# Mutating a minibinder against beta-phosphoglucomutase

The target was beta-phosphoglucomutase from Bacillaceae.

Target sequence: MAKIEAIIYDLDGVITDTAEYHFLAWKTLADELHIPFDRAFNEQLKGLSRIDSLNLILEQGSKSYTEKEKEQLAAKKNEHYQTLIRKISPDDLLPGVEAFMKEVKQAGIKTGLASASKNAQTVIQKLEITDLLDTVVDAAEVKRGKPDPEVFLTAAEQLGANPDNCIGIEDARSGVAAIKSAGMFAVGIGDRETLSRADWIIEDSSLLSLSLLKQKYD

Starting binder: NLSLYDEDDWQGVSVEAQIAVVRERMADTLRVRGDSANPEKFQKMMRKFERHLQKLEARQREQERRRQ

Folding the sequences together gives this model.
């Protein structure tokens, strides 16, 4: 049997669903800038860093911004998002995720969080899952967002794990691309057509099972 | 990869195995979080399990009809 050294989770859409809070924060910012922004456009932001998401939004407008202005806009969105996430609790964990993460820890598999969000630490604390993660990638250490593999490779390095023996778990096309570019086995949670590059695709987080994952990994 | 030839079971996991996993996860969640301080959020999570289970059970019934 192949040895699994680490499992590396994305946060949003995998462990919890903060997408509505992100959408509301981006929508508010876009409205202030007079840039069209709806839920369909928001789907393109899945798995991107805050700055990459902002750049994609600003490309839809006509005004150019300096890097300093972009930093200020990103900070404004972040401050609003932080007020929205104060209500997070363990009941915001996606179905089956807590049990799966415990199975992984009990099996002695190293665990990491591959999120470029500067709010990741706060969210995992409010979800009460800090003890289920061996490392959380520091957003300040990530220069390129998904689909670039940097965040997943950074997690693997911090865990002392060979990427060839790592599994990444994602719900977004760009995130699956990042995992595959990192040389890892990819688990996709969601639509089979959207996530077709993943090695194993499940419809919903409630199907996360270490025993089934081991069967597919081999 | 023989699982790819099953008309109703993408990637070799039968609908029966999927139902079993979902039911196990529902039981685990109830045991761990059944006395949640936020019962509305807990019930929202349990309804997600129930909807997924109902979807899988409907798929199982359709498979059984087509085999008969």
């Amino acid at each position: 049997m192949a040895k699994i050294e680490a499992i590396i989770y994305d946060l949003d859409g995998v462990i919890t669903d903060t997408a509505e809070y992100h959408f509301l924060a981006w929508k508010t910012l876009a409205d202030e800038l007079h840039i069209p922004f709806d839920r369909a456009f928001n789907e393109q932001l899945k798995g991107l860093s805050r700055i990459d998401s902002l750049n994609l939004i600003l490309e839809q407008g006509s005004k150019s911004y300096t890097e300093k202005e972009k930093e200020q806009l990103a900070a404004k969105k972040n401050e609003h998002y932080q007020t929205l996430i104060r209500k997070i609790s363990p009941d915001d964990l996606l179905p089956g995720v807590e049990a799966f993460m415990k199975e992984v820890k009990q099996a002695g598999i190293k665990t990491g969080l591959a999120s470029a969000s500067k709010n990741a630490q706060t969210v995992i604390q409010k979800l009460e899952i800090t003890d289920l993660l061996d490392t959380v990638v520091d957003a300040a250490e990530v220069k390129r967002g998904k689909p670039d593999p940097e965040v997943f490779l950074t997690a693997a390095e911090q865990l002392g794990a060979n990427p060839d023996n790592c599994i990444g778990i994602e719900d977004a096309r760009s995130g699956v691309a990042a995992i595959k570019s990192a040389g890892m086995f990819a688990v996709g949670i969601g639509d089979r057509e959207t996530l077709s590059r993943a090695d194993w695709i499940i419809e919903d987080s409630s199907l996360l099972s270490l025993s089934l994952l081991k069967q597919k990994y081999d | 990869n023989l699982s790819l030839y099953d008309e109703d079971d993408w990637q070799g996991v039968s609908v029966e195995a999927q139902i079993a996993v979902v039911r196990e996860r529902m039981a685990d969640t109830l045991r761990v979080r059944g006395d949640s301080a936020n019962p509305e959020k807990f019930q929202k999570m349990m309804r997600k399990f129930e909807r997924h289970l109902q979807k899988l059970e409907a798929r199982q019934r359709e498979q059984e009809r087509r085999r008969q």

All structures and effects on binding described here were computed, not measured, and may be mistaken.

## Trial 1: R25K and H52D

Together, R25K and H52D were predicted to impair binding severely. In the starting design, the first reference, binder R25 formed a salt bridge with target E103 and a hydrogen bond to the backbone of L208. Binder H52 lay against target D204 and L207 and hydrogen-bonded to S206. The variant could not be placed reliably. An aspartate beside the acidic D204 may have been repelled, but neither mutation was tested alone.

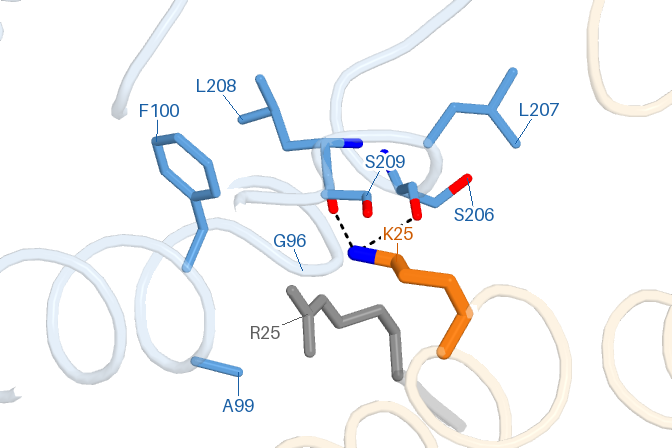
R25K near target G96, A99 and L208, with the old side chain gray, the new one orange and target residues blue. Only one of the repeated predictions is pictured each time, with dashes for its possible hydrogen bonds; a bond that most other predictions lack is treated as absent in the text.

## Trial 2: F42H, F49L and R59Q

The variant with F42H, F49L and R59Q was predicted to bind far worse, and its position was uncertain. Binder F42 had only grazed target D91, whereas F49 rested on P95 and S206, and R59 paired with E203. Glutamine cannot keep that salt bridge and leucine offers less surface than phenylalanine, so either loss could have contributed.

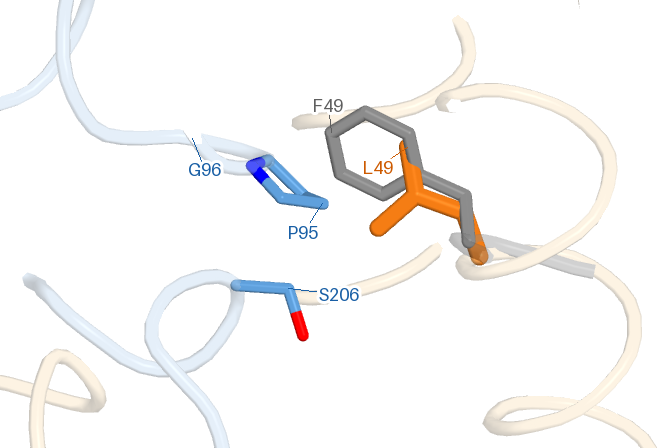
F49L overlaid on the reference pose, with target P95, G96 and S206.

## Trial 3: K48Y

K48Y alone was expected to reduce affinity sharply. The binder's lysine, on its second helix, had leaned against target P95. No dependable binding mode emerged with tyrosine, perhaps because a rigid ring could not follow the path of the slender, flexible lysine.

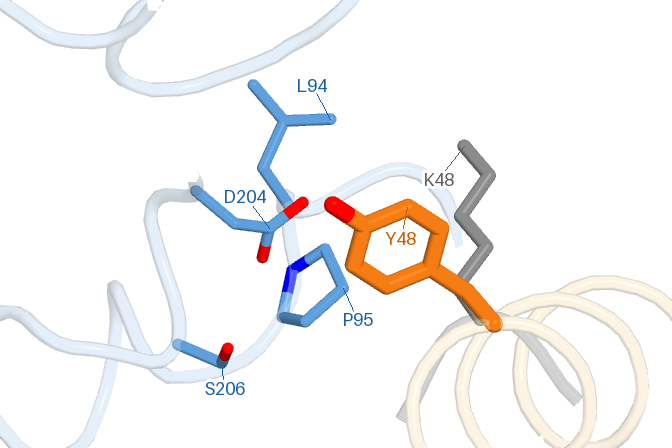
K48Y overlaid on the reference pose, with target L94, P95 and D204.

## Trial 4: K55Y

With K55Y, the binder was predicted to bind more weakly. Its K55 had made only glancing contact with target E203, yet the variant lacked a convincing pose. So small a contact explains little, although a positive charge near that glutamate may have been useful.

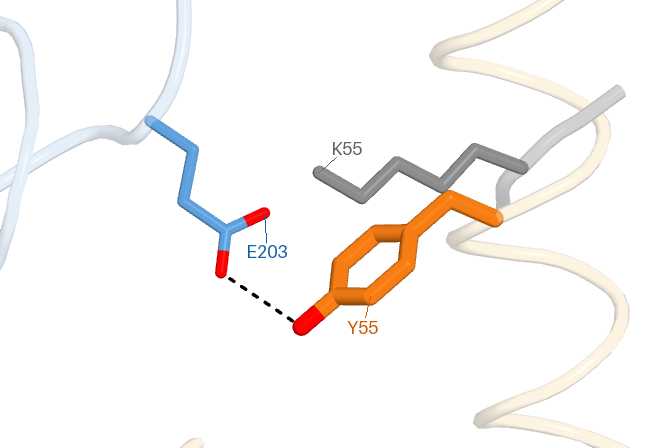
K55Y beside target E203.

## Trial 5: R25M

R25M was far inferior by the score and left the binding mode unresolved. On the binder's first helix, R25 had touched target G96 and A99 while making its polar bonds to E103 and L208. Methionine retains a long side chain but cannot donate a hydrogen bond, which suggests that nonpolar contact was insufficient beside this exposed target backbone.

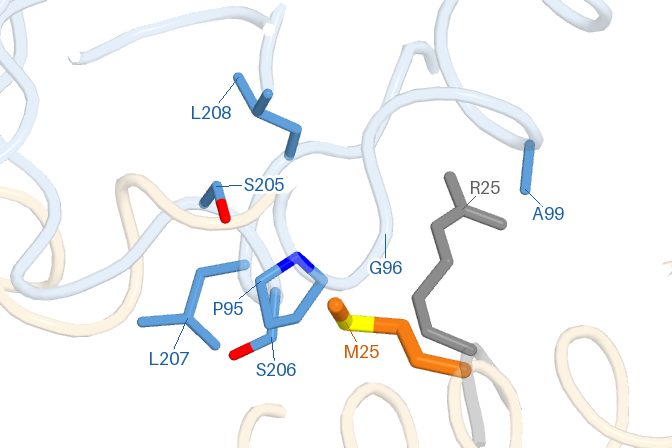
R25M overlaid on the reference pose, with target G96, A99 and L208.

## Trial 6: G12P, K41W and F49W

A large loss of affinity was expected from G12P, K41W and F49W, which gave no trustworthy complex. Binder K41 had formed a salt bridge with target D92 and a hydrogen bond to the backbone of K87, a role poorly suited to tryptophan. Binder G12 had scarcely reached target K216, but proline could have constrained its loop, and the larger W49 could have crowded target P95.

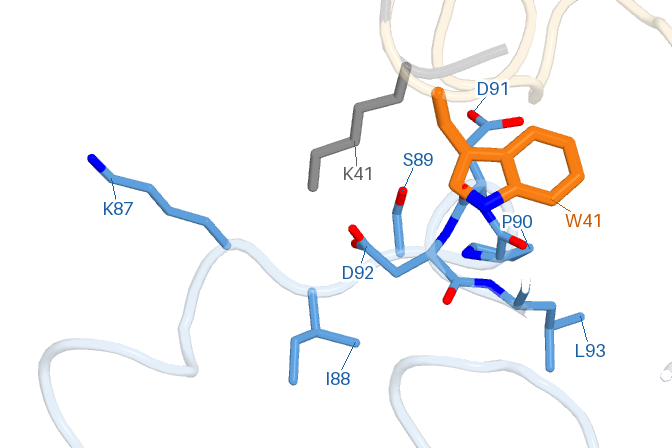
K41W overlaid on the reference pose, with target K87, D91 and D92.

## Trial 7: D28F

D28F was predicted to improve binding, and the variant became the reference. The aspartate on the binder's first helix had hardly met target A99, whereas phenylalanine settled against both A99 and E98. The ring probably helped by covering the alanine methyl group and the aliphatic part of the glutamate, while removing a negative charge near E98. Elsewhere, binder H52 gained contact with target E203.

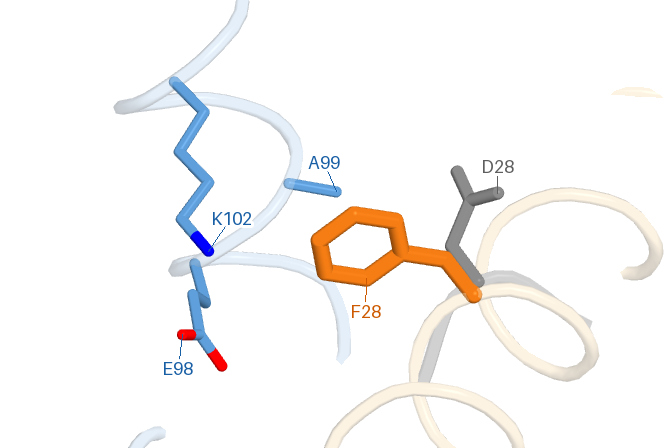
D28F with target E98, A99 and K102.

## Trial 8: R33W, F42Y and M45I

Combining R33W, F42Y and M45I was predicted to weaken binding greatly. Binder R33 had lain against target P90 and formed a salt bridge with E98, while F42 skimmed D91 and M45 touched P95. The variant had no credible placement. Losing the charge pair was a plausible cause, though inseparable from the other changes.

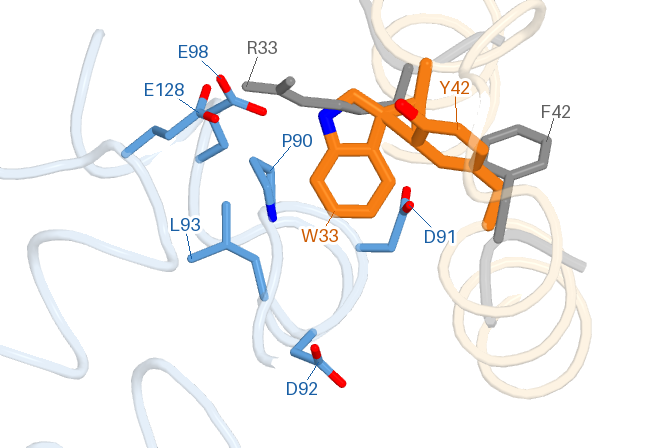
R33W and F42Y overlaid on the reference pose, with target P90, D91 and E98.

## Trial 9: V22Y, K41H and L56N

The binder carrying V22Y, K41H and L56N was predicted to bind much more weakly, with its orientation in doubt. Its V22 had contacted target L207, and L56 had only brushed E203. Histidine, shorter than lysine and mostly uncharged, would be a poor substitute for binder K41 opposite target D92, but its share of the loss was unknown.

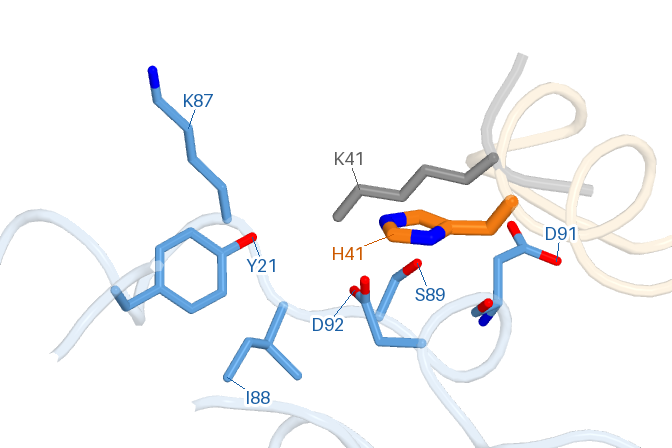
K41H overlaid on the reference pose, with target K87, D91 and D92.

## Trial 10: V13I and M45T

V13I with M45T was expected to enhance affinity, and both entered the reference. In the binder's loop, V13 had reached only target L212, whereas isoleucine also met W200 and K216. Binder T45 kept the contact that methionine had made with target P95. Fuller hydrophobic packing by the extra methylene of I13 was a reasonable explanation, although the gain belonged to the pair.

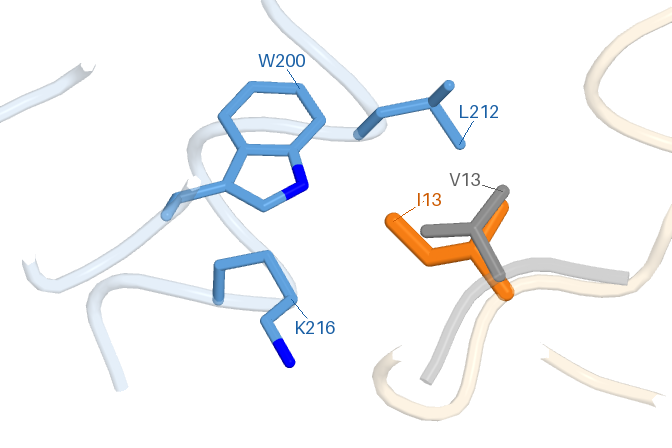
V13I with target W200, L212 and K216.

## Trial 11: R33Y and F49Y

R33Y and F49Y were predicted to impair binding heavily, and no reliable arrangement was found. Tyrosine at binder position 33 could not maintain the salt bridge with target E98. At position 49 it added a hydroxyl to the ring that had covered target P95 and S206, possibly without room or a bonding partner for it.

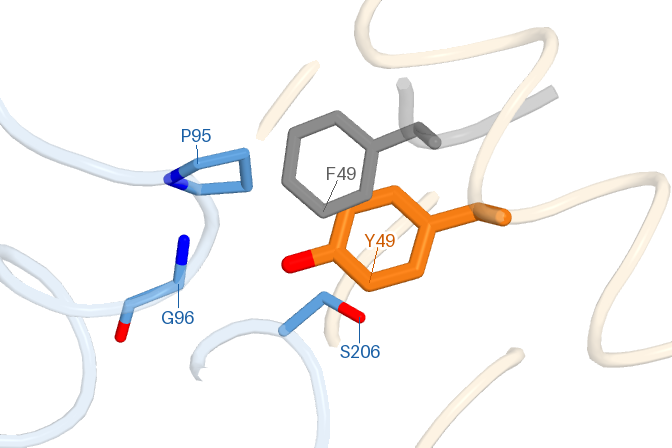
F49Y with target P95, G96 and S206.

## Trial 12: K48R

The K48R variant was predicted to bind far worse. Where lysine had rested on target P95, arginine found no lasting contact. The binder shifted, and its R59 lost the salt bridge with target E203. Since the charge was preserved, side-chain shape seemed to matter here.

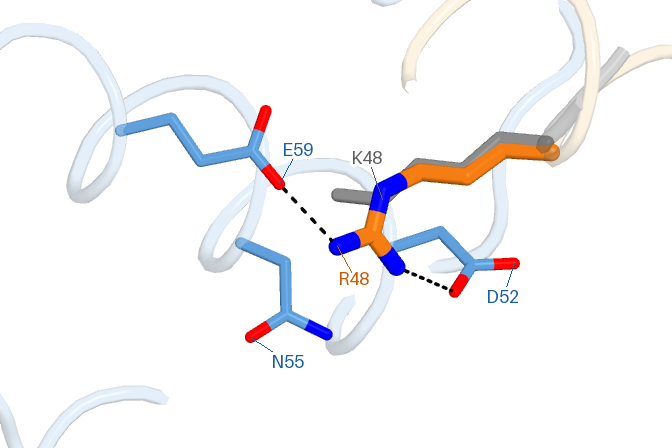
K48R with the old binder overlaid on the new pose, showing target D52, N55 and E59.

## Trial 13: F49M

F49M was predicted to leave binding essentially unchanged and was not adopted. Methionine touched target P95 and S206 as phenylalanine had, although binder I13 lost contact with target W200. An aromatic ring thus appeared dispensable when a flexible nonpolar chain could cover the same patch.

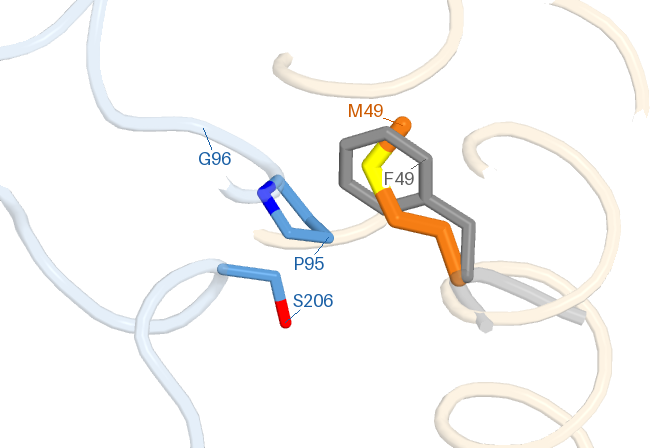
F49M with target P95, G96 and S206.

## Trial 14: V22Y and K48T

The V22Y and K48T pair was inferior by the score. Binder Y22 added target S206 to the existing L207 contact, and T48 still touched P95. Binder R51 gained salt bridges with target E203 and D204, and binder N38 reached D91. However, binder R25 left target G96, and hydrogen bonds were lost from binder K41 to the target K87 backbone and from binder H52 to target E203. The new contacts apparently did not compensate.

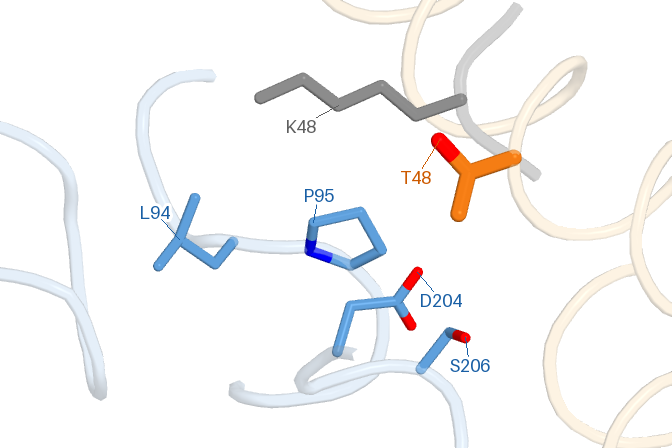
K48T with target L94, P95, D204 and S206.

## Trial 15: W10E, R25W and R33N

W10E, R25W and R33N were expected to lower affinity drastically, and the complex was poorly defined. Binder W10 had spread across target R192, I201 and I202, a surface that glutamate would cover poorly. The other mutations removed the arginines paired with target E103 and E98. Any of these changes might have been costly.

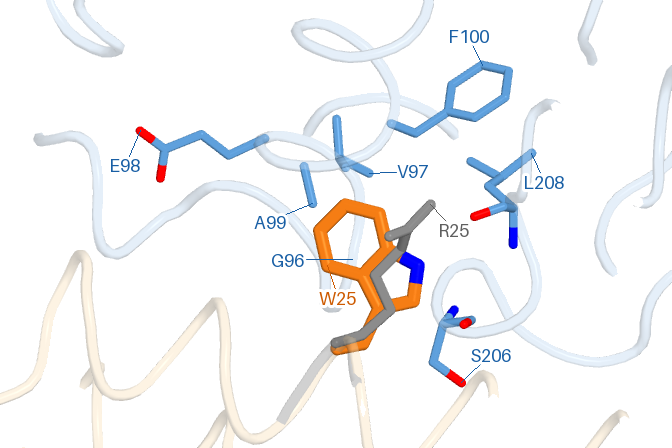
R25W overlaid on the reference pose, with target G96, A99 and L208.

## Trial 16: D8Y, R25N and H52M

The design with D8Y, R25N and H52M was predicted to bind more tightly and became the reference. Binder N25 gave up arginine's contact with target A99 and its salt bridge with E103, but stayed against G96 and hydrogen-bonded to the backbones of both S206 and L208. A compact amide may suit this loop particularly well.

Binder M52 remained against target E203 and D204, without histidine's hydrogen bonds or its L207 contact. Binder position 8 had no persistent target contact before or after. A like-charge approach between binder E24 and target E103 also disappeared. No single mutation could be credited, but the E103 salt bridge was evidently dispensable in this combination.

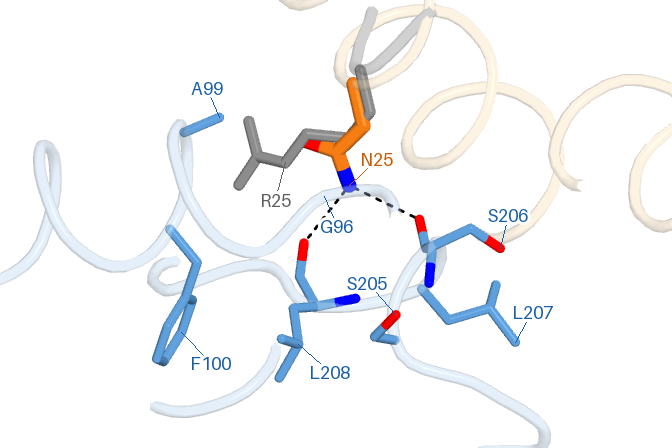
R25N with target G96, S206 and L208.

## Trial 17: G12Q, V21W and M52N

G12Q, V21W and M52N were predicted to impair binding markedly, leaving no secure pose. Binder V21 had nestled among target L207, S209 and L212, where tryptophan may have been too large. Binder G12 had no stable target contact, but replacing it could have altered the loop, and N52 may have fallen short of target E203 and D204.

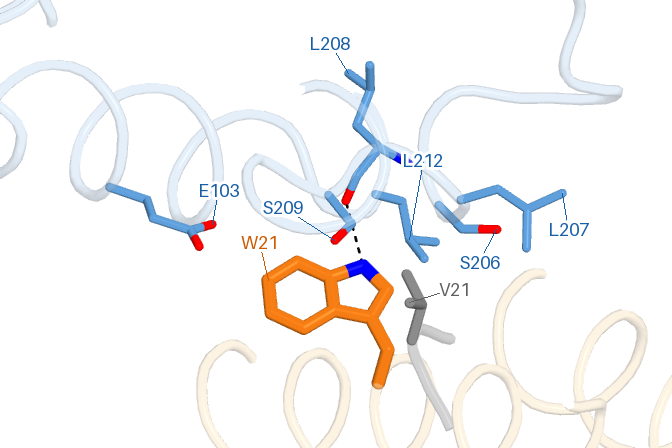
V21W with target L207, S209 and L212.

## The resulting design

The best design came from trial 16 and carried D8Y, V13I, R25N, D28F, M45T and H52M. It was predicted to bind far better than the starting binder, with a confidently modelled interface.

Final binder: NLSLYDEYDWQGISVEAQIAVVRENMAFTLRVRGDSANPEKFQKTMRKFERMLQKLEARQREQERRRQ

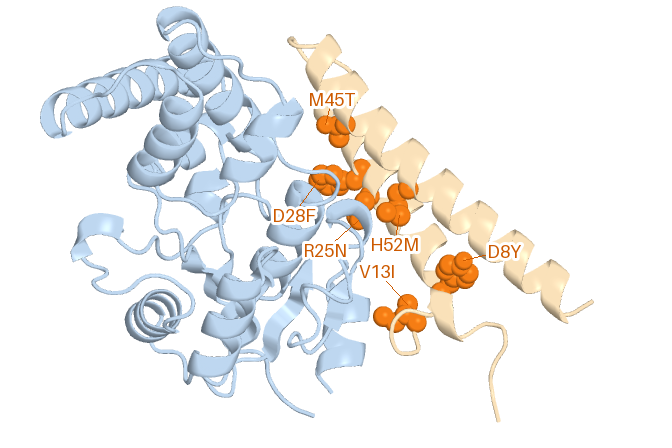
The final complex, with the target pale blue, the binder pale orange and side chains that differ from the start as orange spheres.

## What the target wants from a binder

The predictions favored nonpolar coverage of the target's W200 to L212 region, supplied by binder W10, I13, V21, V22 and M52. They also favored phenylalanine at binder position 28, against target E98 and A99, the only gain traced to a single mutation. At target P95, binder position 49 accepted phenylalanine or methionine, threonine served at 45, and lysine was preferred at 48.

Among polar contacts, the best model placed asparagine at binder position 25 to bond with the target backbone at S206 and L208. It retained positive side chains opposite target carboxylates: binder R33 with E98, K41 with D92, and K55 and R59 with E203.

The predictions argued against R25M, K48Y, K48R and K55Y, each tested alone. Evidence against replacing binder W10, R33 or K41, or enlarging V21 or F49, was less direct because those mutations came with others.